Designing a nanobody against a leucine-rich repeat protein, one replacement at a time

The surface that the nanobody covers is a mixed one. It runs from an acidic loop, through a short helical stretch with another acidic residue, to a strand and the greasy tail that follows it near the end of the chain. The target is a leucine-rich repeat protein from the FCB group of bacteria, and the sequence used may be only one domain of it. The structures and binding outcomes described here all come from computational prediction; none was measured in a laboratory.

Target sequence: MRNKLLILSCFLSISFWAQNTYVPDDNFEQALIDLGYDNVLDDYVLTSNITNVTSLQISNKGIQDLTGIESFTSLQQLFYIIMY

Starting nanobody sequence: QVQLQESGGGLVQAGGSLRLSCAASGSISSILLMGWYRQAPGKEREQVAGISSRGKIRYADSVKGRFTISRDNDTVYLQMNSLKPEDTAVYYCAALAYDSSSDYVARFYWGQGTQVTVSS

Structure prediction before any mutation:
């Protein structure tokens, strides 16, 4: 009986892994797929795949909307050319 | 090269208001995104609000209708109304910006954090 309570506590702690980051620009999401951080164009990337990314090269990909970049909280270098 | 300086944190009673400010300074050529993140004890850091260079604004669901982000040049503000004890956290300013040395490499810069404590 005591072991069941401990196991239940452990199961609750693992539910955090399912969060997704919204990436509406298809060129941005495709760049993430090409880099191995995502696997399908569905406007989302699993947040745990990107939170530890420190360098991201997305220049010359036709990206016009960087929505989703706010979840790259470990990012040290973003290669992205400023376009008007 | 880029420094972020936060101000405006403190202790407030539930239902009260605070206004956070964050000024970016240093060798900045342009800022793509500024925003606020928070981290409560024992929790992961989460985005609270963000504003892009083109004025696109996003809020966490937990603060929508209570918090307002705004930006004036290189300064971002967070107006926090109807504060709740669960808003207690260290609040971090962040900016995704290019420094003066490059137009093709941007980086996230972080403030030191300011404590917000909401008492019941």

Residues are numbered sequentially along each chain as shown, so the nanobody numbers may differ from standard antibody schemes.

In the starting model, CDR3 of the nanobody does much of the work. Its Tyr104 and Ala106 form backbone-to-backbone hydrogen bonds with target Tyr80 and Leu78. Between and around them, Leu96 lies against target Ile69 and Leu78, Val105 against Gln77 and Phe79, Arg107 against Gln76, and Phe108 against Leu75. The side chain of Tyr98 hydrogen-bonds to the backbone of target Tyr80 and also touches Ile82. In CDR2, Lys56 forms a salt bridge with target Asp65 and Arg58 contacts Thr67. Leu33 of CDR1 and the framework residues Tyr37 and Gln47 all meet target Glu70. This starting design is the first running best.

1. Step 1 is Y98W, in CDR3. It comes out far behind in the prediction, and the starting design remains the running best. Tyr98 had combined a side-chain hydrogen bond to the backbone of target Tyr80 with contact against Ile82; Trp98 is not placed with confidence. Tryptophan is aromatic too, but it is larger and lacks tyrosine's hydroxyl, which may be why it is a poor substitute.

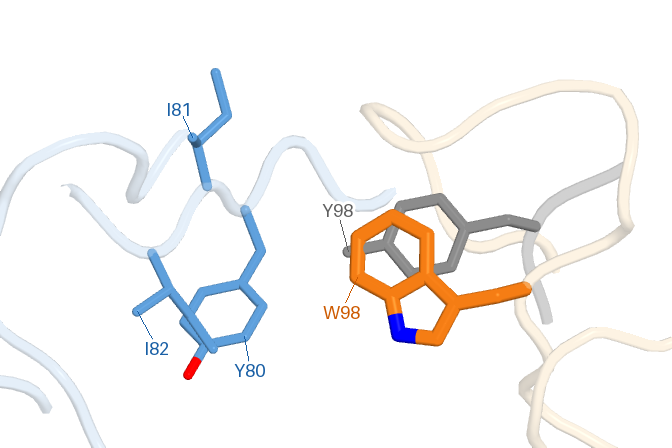
Close-up of Y98W, with the old side chain in gray, the new one in orange and target residues Tyr80, Ile81 and Ile82 in blue. Only one of the repeated predictions is pictured each time, with dashes for its possible hydrogen bonds; some don't hold up in repeat predictions, and the text doesn't count them.

2. Step 2 joins two CDR3 replacements, L96Y + F108P. Predicted binding is greatly reduced, so neither is kept. Leu96 had rested on target Ile69 and Leu78, and Phe108 on Leu75; the model settles on no reliable position for either new residue. Tyrosine puts a polar hydroxyl where a purely greasy side chain had met greasy neighbors, a possible source of trouble, but the pair cannot be untangled from this result.

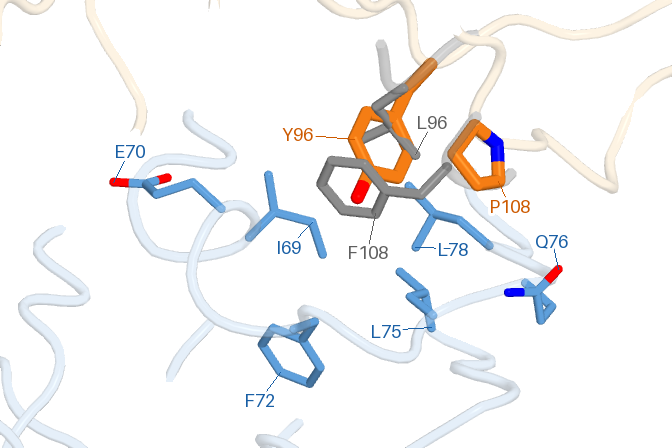
Close-up of L96Y and F108P with target residues Ile69, Glu70, Phe72, Leu75, Gln76 and Leu78.

3. Step 3 returns to the end of CDR3 with F108L alone. This one comes out far ahead in the prediction and becomes the new running best. Phe108 had contacted target Leu75; Leu108 instead lies against Gln76 and forms a backbone-to-backbone hydrogen bond with it. Leucine is smaller than phenylalanine while still hydrophobic, and the lighter side chain may let this part of the loop settle nearer the target's backbone.

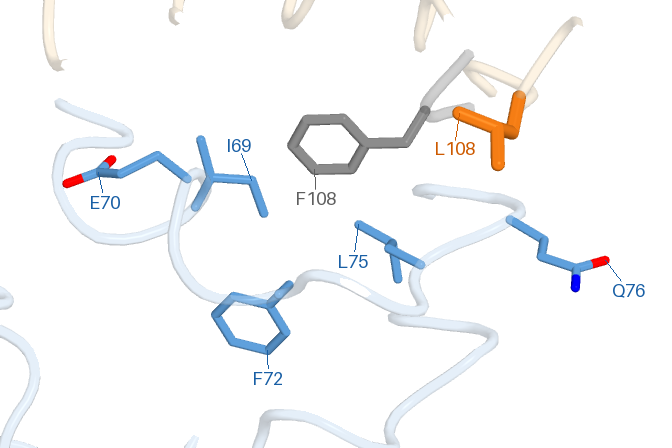
Close-up of F108L with target residues Ile69, Glu70, Phe72, Leu75 and Gln76.

4. Step 4 is Y98M + Y104W, again in CDR3. The double replacement falls far behind the running best, which is unchanged. Before it, Tyr98 held the backbone of target Tyr80 through its side chain and touched Ile82, while Tyr104 paired backbone to backbone with the same Tyr80. Neither Met98 nor Trp104 gets a trustworthy placement. Methionine has no hydroxyl to make the bond Tyr98 made, which probably hurts, though the share owed to Trp104 is unknown.

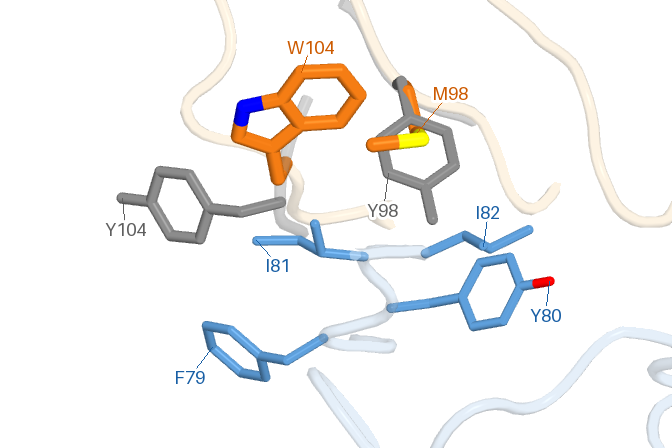
Close-up of Y104W and Y98M with target residues Phe79, Tyr80, Ile81 and Ile82.

5. Step 5 is Y98F, the smallest change possible to that tyrosine's chemistry: the ring stays and the hydroxyl goes. Predicted binding is again far lower, and the running best keeps Tyr98. The old side chain bonded to the backbone of target Tyr80 and touched Ile82, whereas Phe98 has no confident position. Since only the hydroxyl differs, the inference is that its hydrogen bond matters a good deal here.

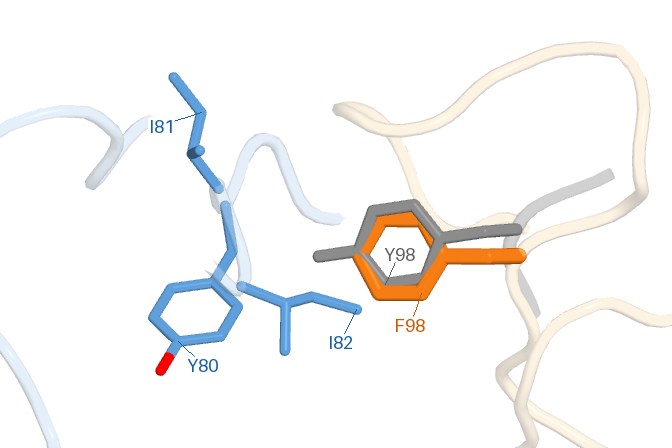
Close-up of Y98F with target residues Tyr80, Ile81 and Ile82.

6. Step 6 pairs a CDR2 replacement with one in CDR3, R58H + Y104R. The result lies far behind in the prediction, and both are dropped. In the running best, Arg58 contacts target Glu70, Ser71 and Thr73, and Tyr104 keeps its backbone pairing with Tyr80. The model is unsure where either new side chain goes. That uncertainty leaves no contact-based explanation, and the two replacements cannot be judged separately.

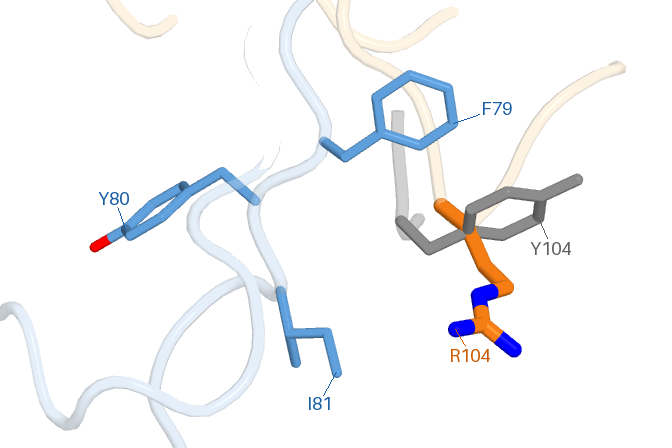
Close-up of Y104R with target residues Phe79, Tyr80 and Ile81.

7. Step 7 is R58L + Y104F, at the same two positions. Predicted binding is much reduced, and the running best stands. Here the new residues are placed: Phe104 retains the backbone-to-backbone hydrogen bond with target Tyr80, while Leu58 still touches Glu70 but gives up Ser71 and Thr73. Leucine offers neither charge nor polarity to an acidic residue such as Glu70, which may account for part of the loss, though Phe104 could also contribute.

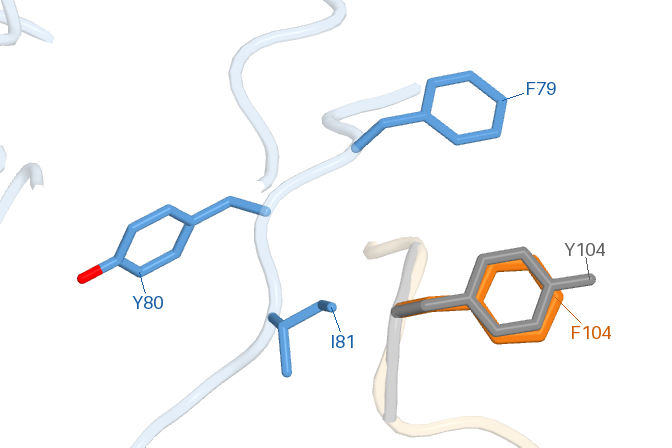
Close-up of Y104F with target residues Phe79, Tyr80 and Ile81.

8. Step 8 places two tyrosines in CDR2, R54Y + R58Y. It too comes out far behind, and both arginines stay. Arg54 had formed a salt bridge with target Asp65, and Arg58 had covered Glu70, Ser71 and Thr73; neither tyrosine is modelled with confidence. Two bulky aromatic rings may be hard to accommodate together on this polar patch, but the test does not show which of them does the harm.

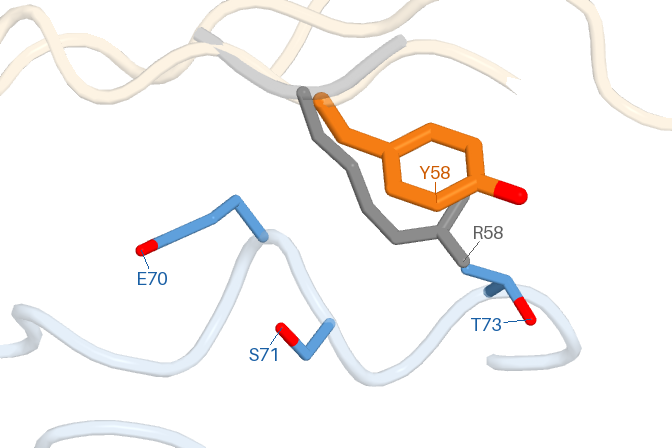
Close-up of R58Y with target residues Glu70, Ser71 and Thr73.

9. Step 9 is R54Q alone. It moves ahead in the prediction, by a plain margin rather than a large one, and is carried forward in the new running best. Arg54's salt bridge with target Asp65 gives way to a hydrogen bond from Gln54 to the same residue. Glutamine is neutral but polar, so it can still satisfy an acidic partner. Why that should beat a salt bridge is not evident from the contacts.

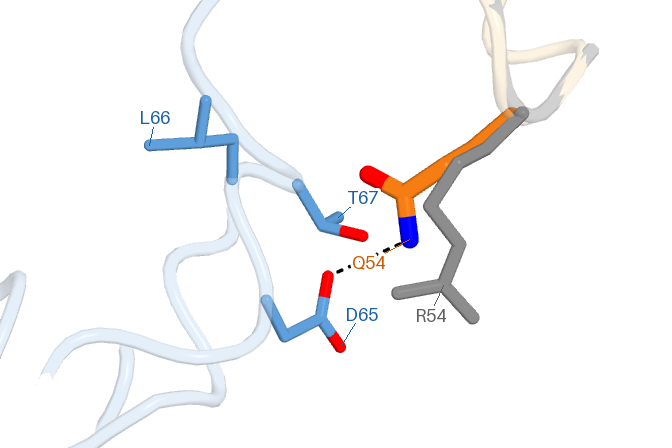
Close-up of R54Q with target residues Asp65, Leu66 and Thr67.

10. Step 10 changes two neighbors in CDR3, D103E + Y104L. Predicted binding is reduced, though less drastically than in the heaviest losses so far, and neither replacement is kept. Asp103 had paired backbone to backbone with target Ile82, and Tyr104 likewise with Tyr80. Glu103 makes only glancing contact with Tyr80, Ile81, Ile82 and Tyr84, and Leu104 now leans on Ile81. Both backbone hydrogen bonds are gone, a likely reason for the drop, whichever replacement disturbs them.

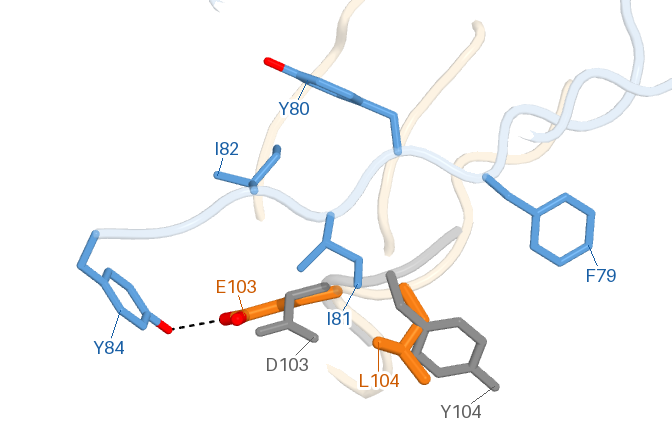
Close-up of Y104L and D103E with target residues Phe79, Tyr80, Ile81, Ile82 and Tyr84.

11. Step 11 combines K56R in CDR2 with Y98S in CDR3. The pair is far behind in the prediction and is set aside. Arg56 keeps Lys56's contacts with target Thr67 and Glu70 and adds a salt bridge to Glu70. Ser98 still hydrogen-bonds to Tyr80 but loses Ile82. Elsewhere, nanobody Ser30, Leu32 and Tyr104 gain contacts with Tyr80 or Ile81, while Gln54 loses its bond to Asp65 and Asp103 its backbone pairing with Ile82. Serine has a hydroxyl but no ring, so the missing aromatic bulk may matter, although K56R is not cleared.

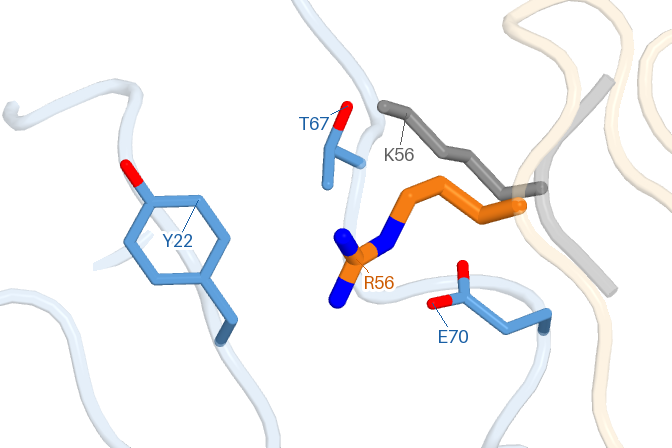
Close-up of K56R with target residues Tyr22, Thr67 and Glu70.

12. Step 12 is R107E, toward the end of CDR3. Predicted binding is essentially unchanged, and the running best keeps Arg107. The arginine had hydrogen-bonded to target Gln77; Glu107 merely grazes Gln76 and Gln77. Even reversing the charge makes little difference, as might be expected where the neighboring target residues are neutral.

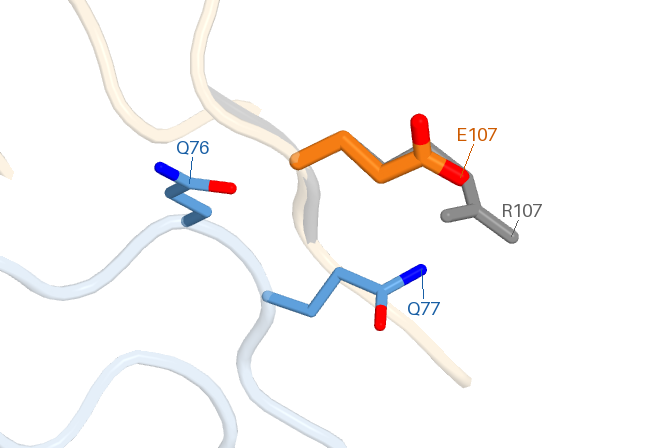
Close-up of R107E with target residues Gln76 and Gln77.

13. Step 13 is R58H + D103N, one replacement in CDR2 and one in CDR3. Together they come out ahead in the prediction, by a plain margin, and both enter the running best. His58 touches the same target residues as Arg58 did: Glu70, Ser71 and Thr73. Asn103 preserves the backbone pairing with Ile82, and its side chain adds a hydrogen bond to that residue's backbone as well as direct contact. The new contacts at Asn103 are a plausible source of the gain, but His58 may share in it.

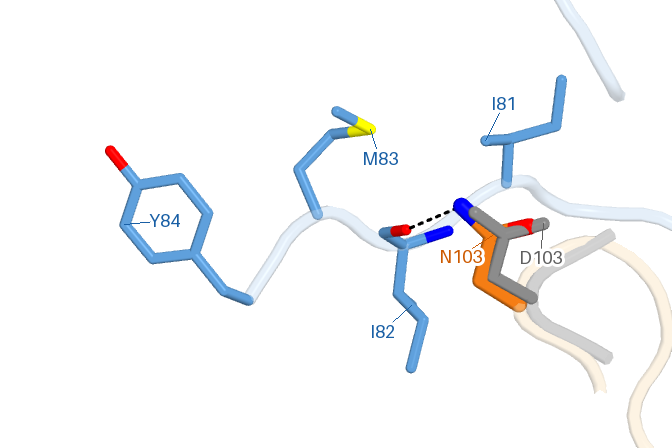
Close-up of D103N with target residues Ile81, Ile82, Met83 and Tyr84.

14. Step 14 is R107T. Predicted binding is about the same, so the running best does not change. Arg107's hydrogen bond to target Gln77 disappears, and the shorter Thr107 has only a light touch on Gln76. As with the glutamate, losing that bond costs little, which suggests that it adds little to the prediction.

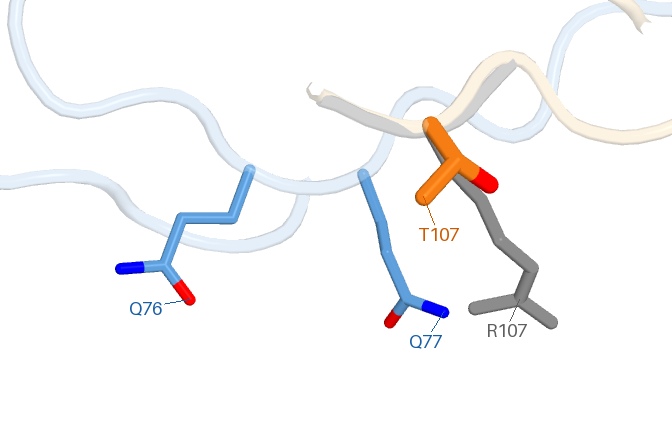
Close-up of R107T with target residues Gln76 and Gln77.

15. Step 15 is Y98F once more, now in the improved nanobody. Again the prediction puts it far behind, and Tyr98 stays. The side-chain hydrogen bond to the backbone of target Tyr80 and the contact with Ile82 are replaced by a phenylalanine with no dependable position. The improvements elsewhere do not compensate, consistent with a real need for the hydroxyl in this model.

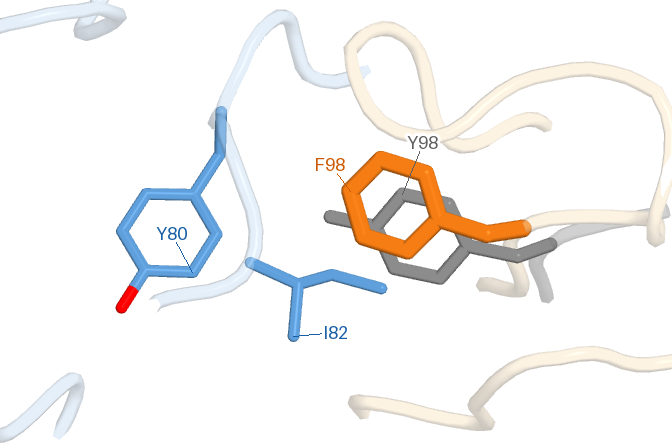
Close-up of Y98F in the later running best, with target residues Tyr80 and Ile82.

16. Step 16 is Y104R + R107T. Predicted binding is unchanged, near enough, and the running best is retained. Arg104 keeps the backbone-to-backbone hydrogen bond with target Tyr80 and gains contact with Ile81, while Thr107 again only brushes Gln76. Because the bond at position 104 is made by the backbone, it can survive a very different side chain.

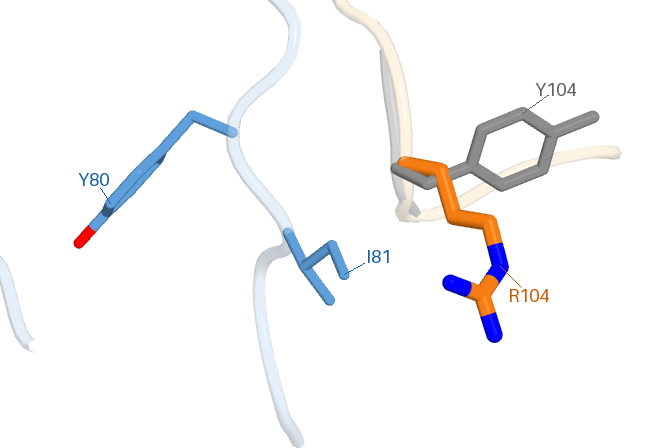
Close-up of Y104R with target residues Tyr80 and Ile81.

The overall best is therefore the design from step 13, which carries R54Q + R58H + D103N + F108L and is predicted to bind far better than the starting design.

Final nanobody sequence: QVQLQESGGGLVQAGGSLRLSCAASGSISSILLMGWYRQAPGKEREQVAGISSQGKIHYADSVKGRFTISRDNDTVYLQMNSLKPEDTAVYYCAALAYDSSSNYVARLYWGQGTQVTVSS

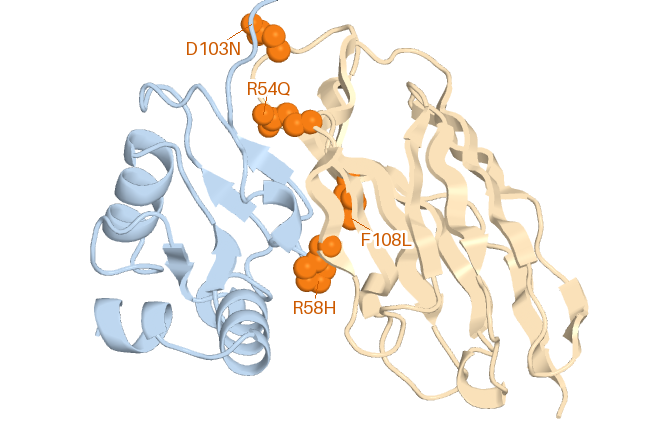
The whole final complex, with the target in pale blue, the nanobody in pale orange and the side chains that differ from the start as orange spheres.

What this target wants, as far as the predictions show, is a CDR3 that pairs with its strand and tail through the backbone, anchored by a few well-chosen side chains. Position 98 is the clearest case. The predictions favor tyrosine, with both ring and hydroxyl, to hold the backbone of target Tyr80 and cover Ile82; tryptophan and phenylalanine each fail there alone, and methionine and serine fail in combination with other replacements. At position 108 a leucine is favored over the original phenylalanine. Proline there, and tyrosine at 96, are best avoided for now, though they were tried only together. Asparagine at 103 looks favorable beside Ile82, with the caution that it arrived with His58.

Near the acidic loop, a neutral polar glutamine at 54 is favored for meeting Asp65. Position 58 faces Glu70, Ser71 and Thr73, and its preference is less settled: histidine appears in both a losing pair and a winning one, while leucine and tyrosine appear only in losing pairs. Position 104 matters mainly for its backbone bond to Tyr80, and its side chain seems negotiable, since arginine is tolerated in the later design. Position 107 is freer still, and could be varied for other purposes at little predicted cost.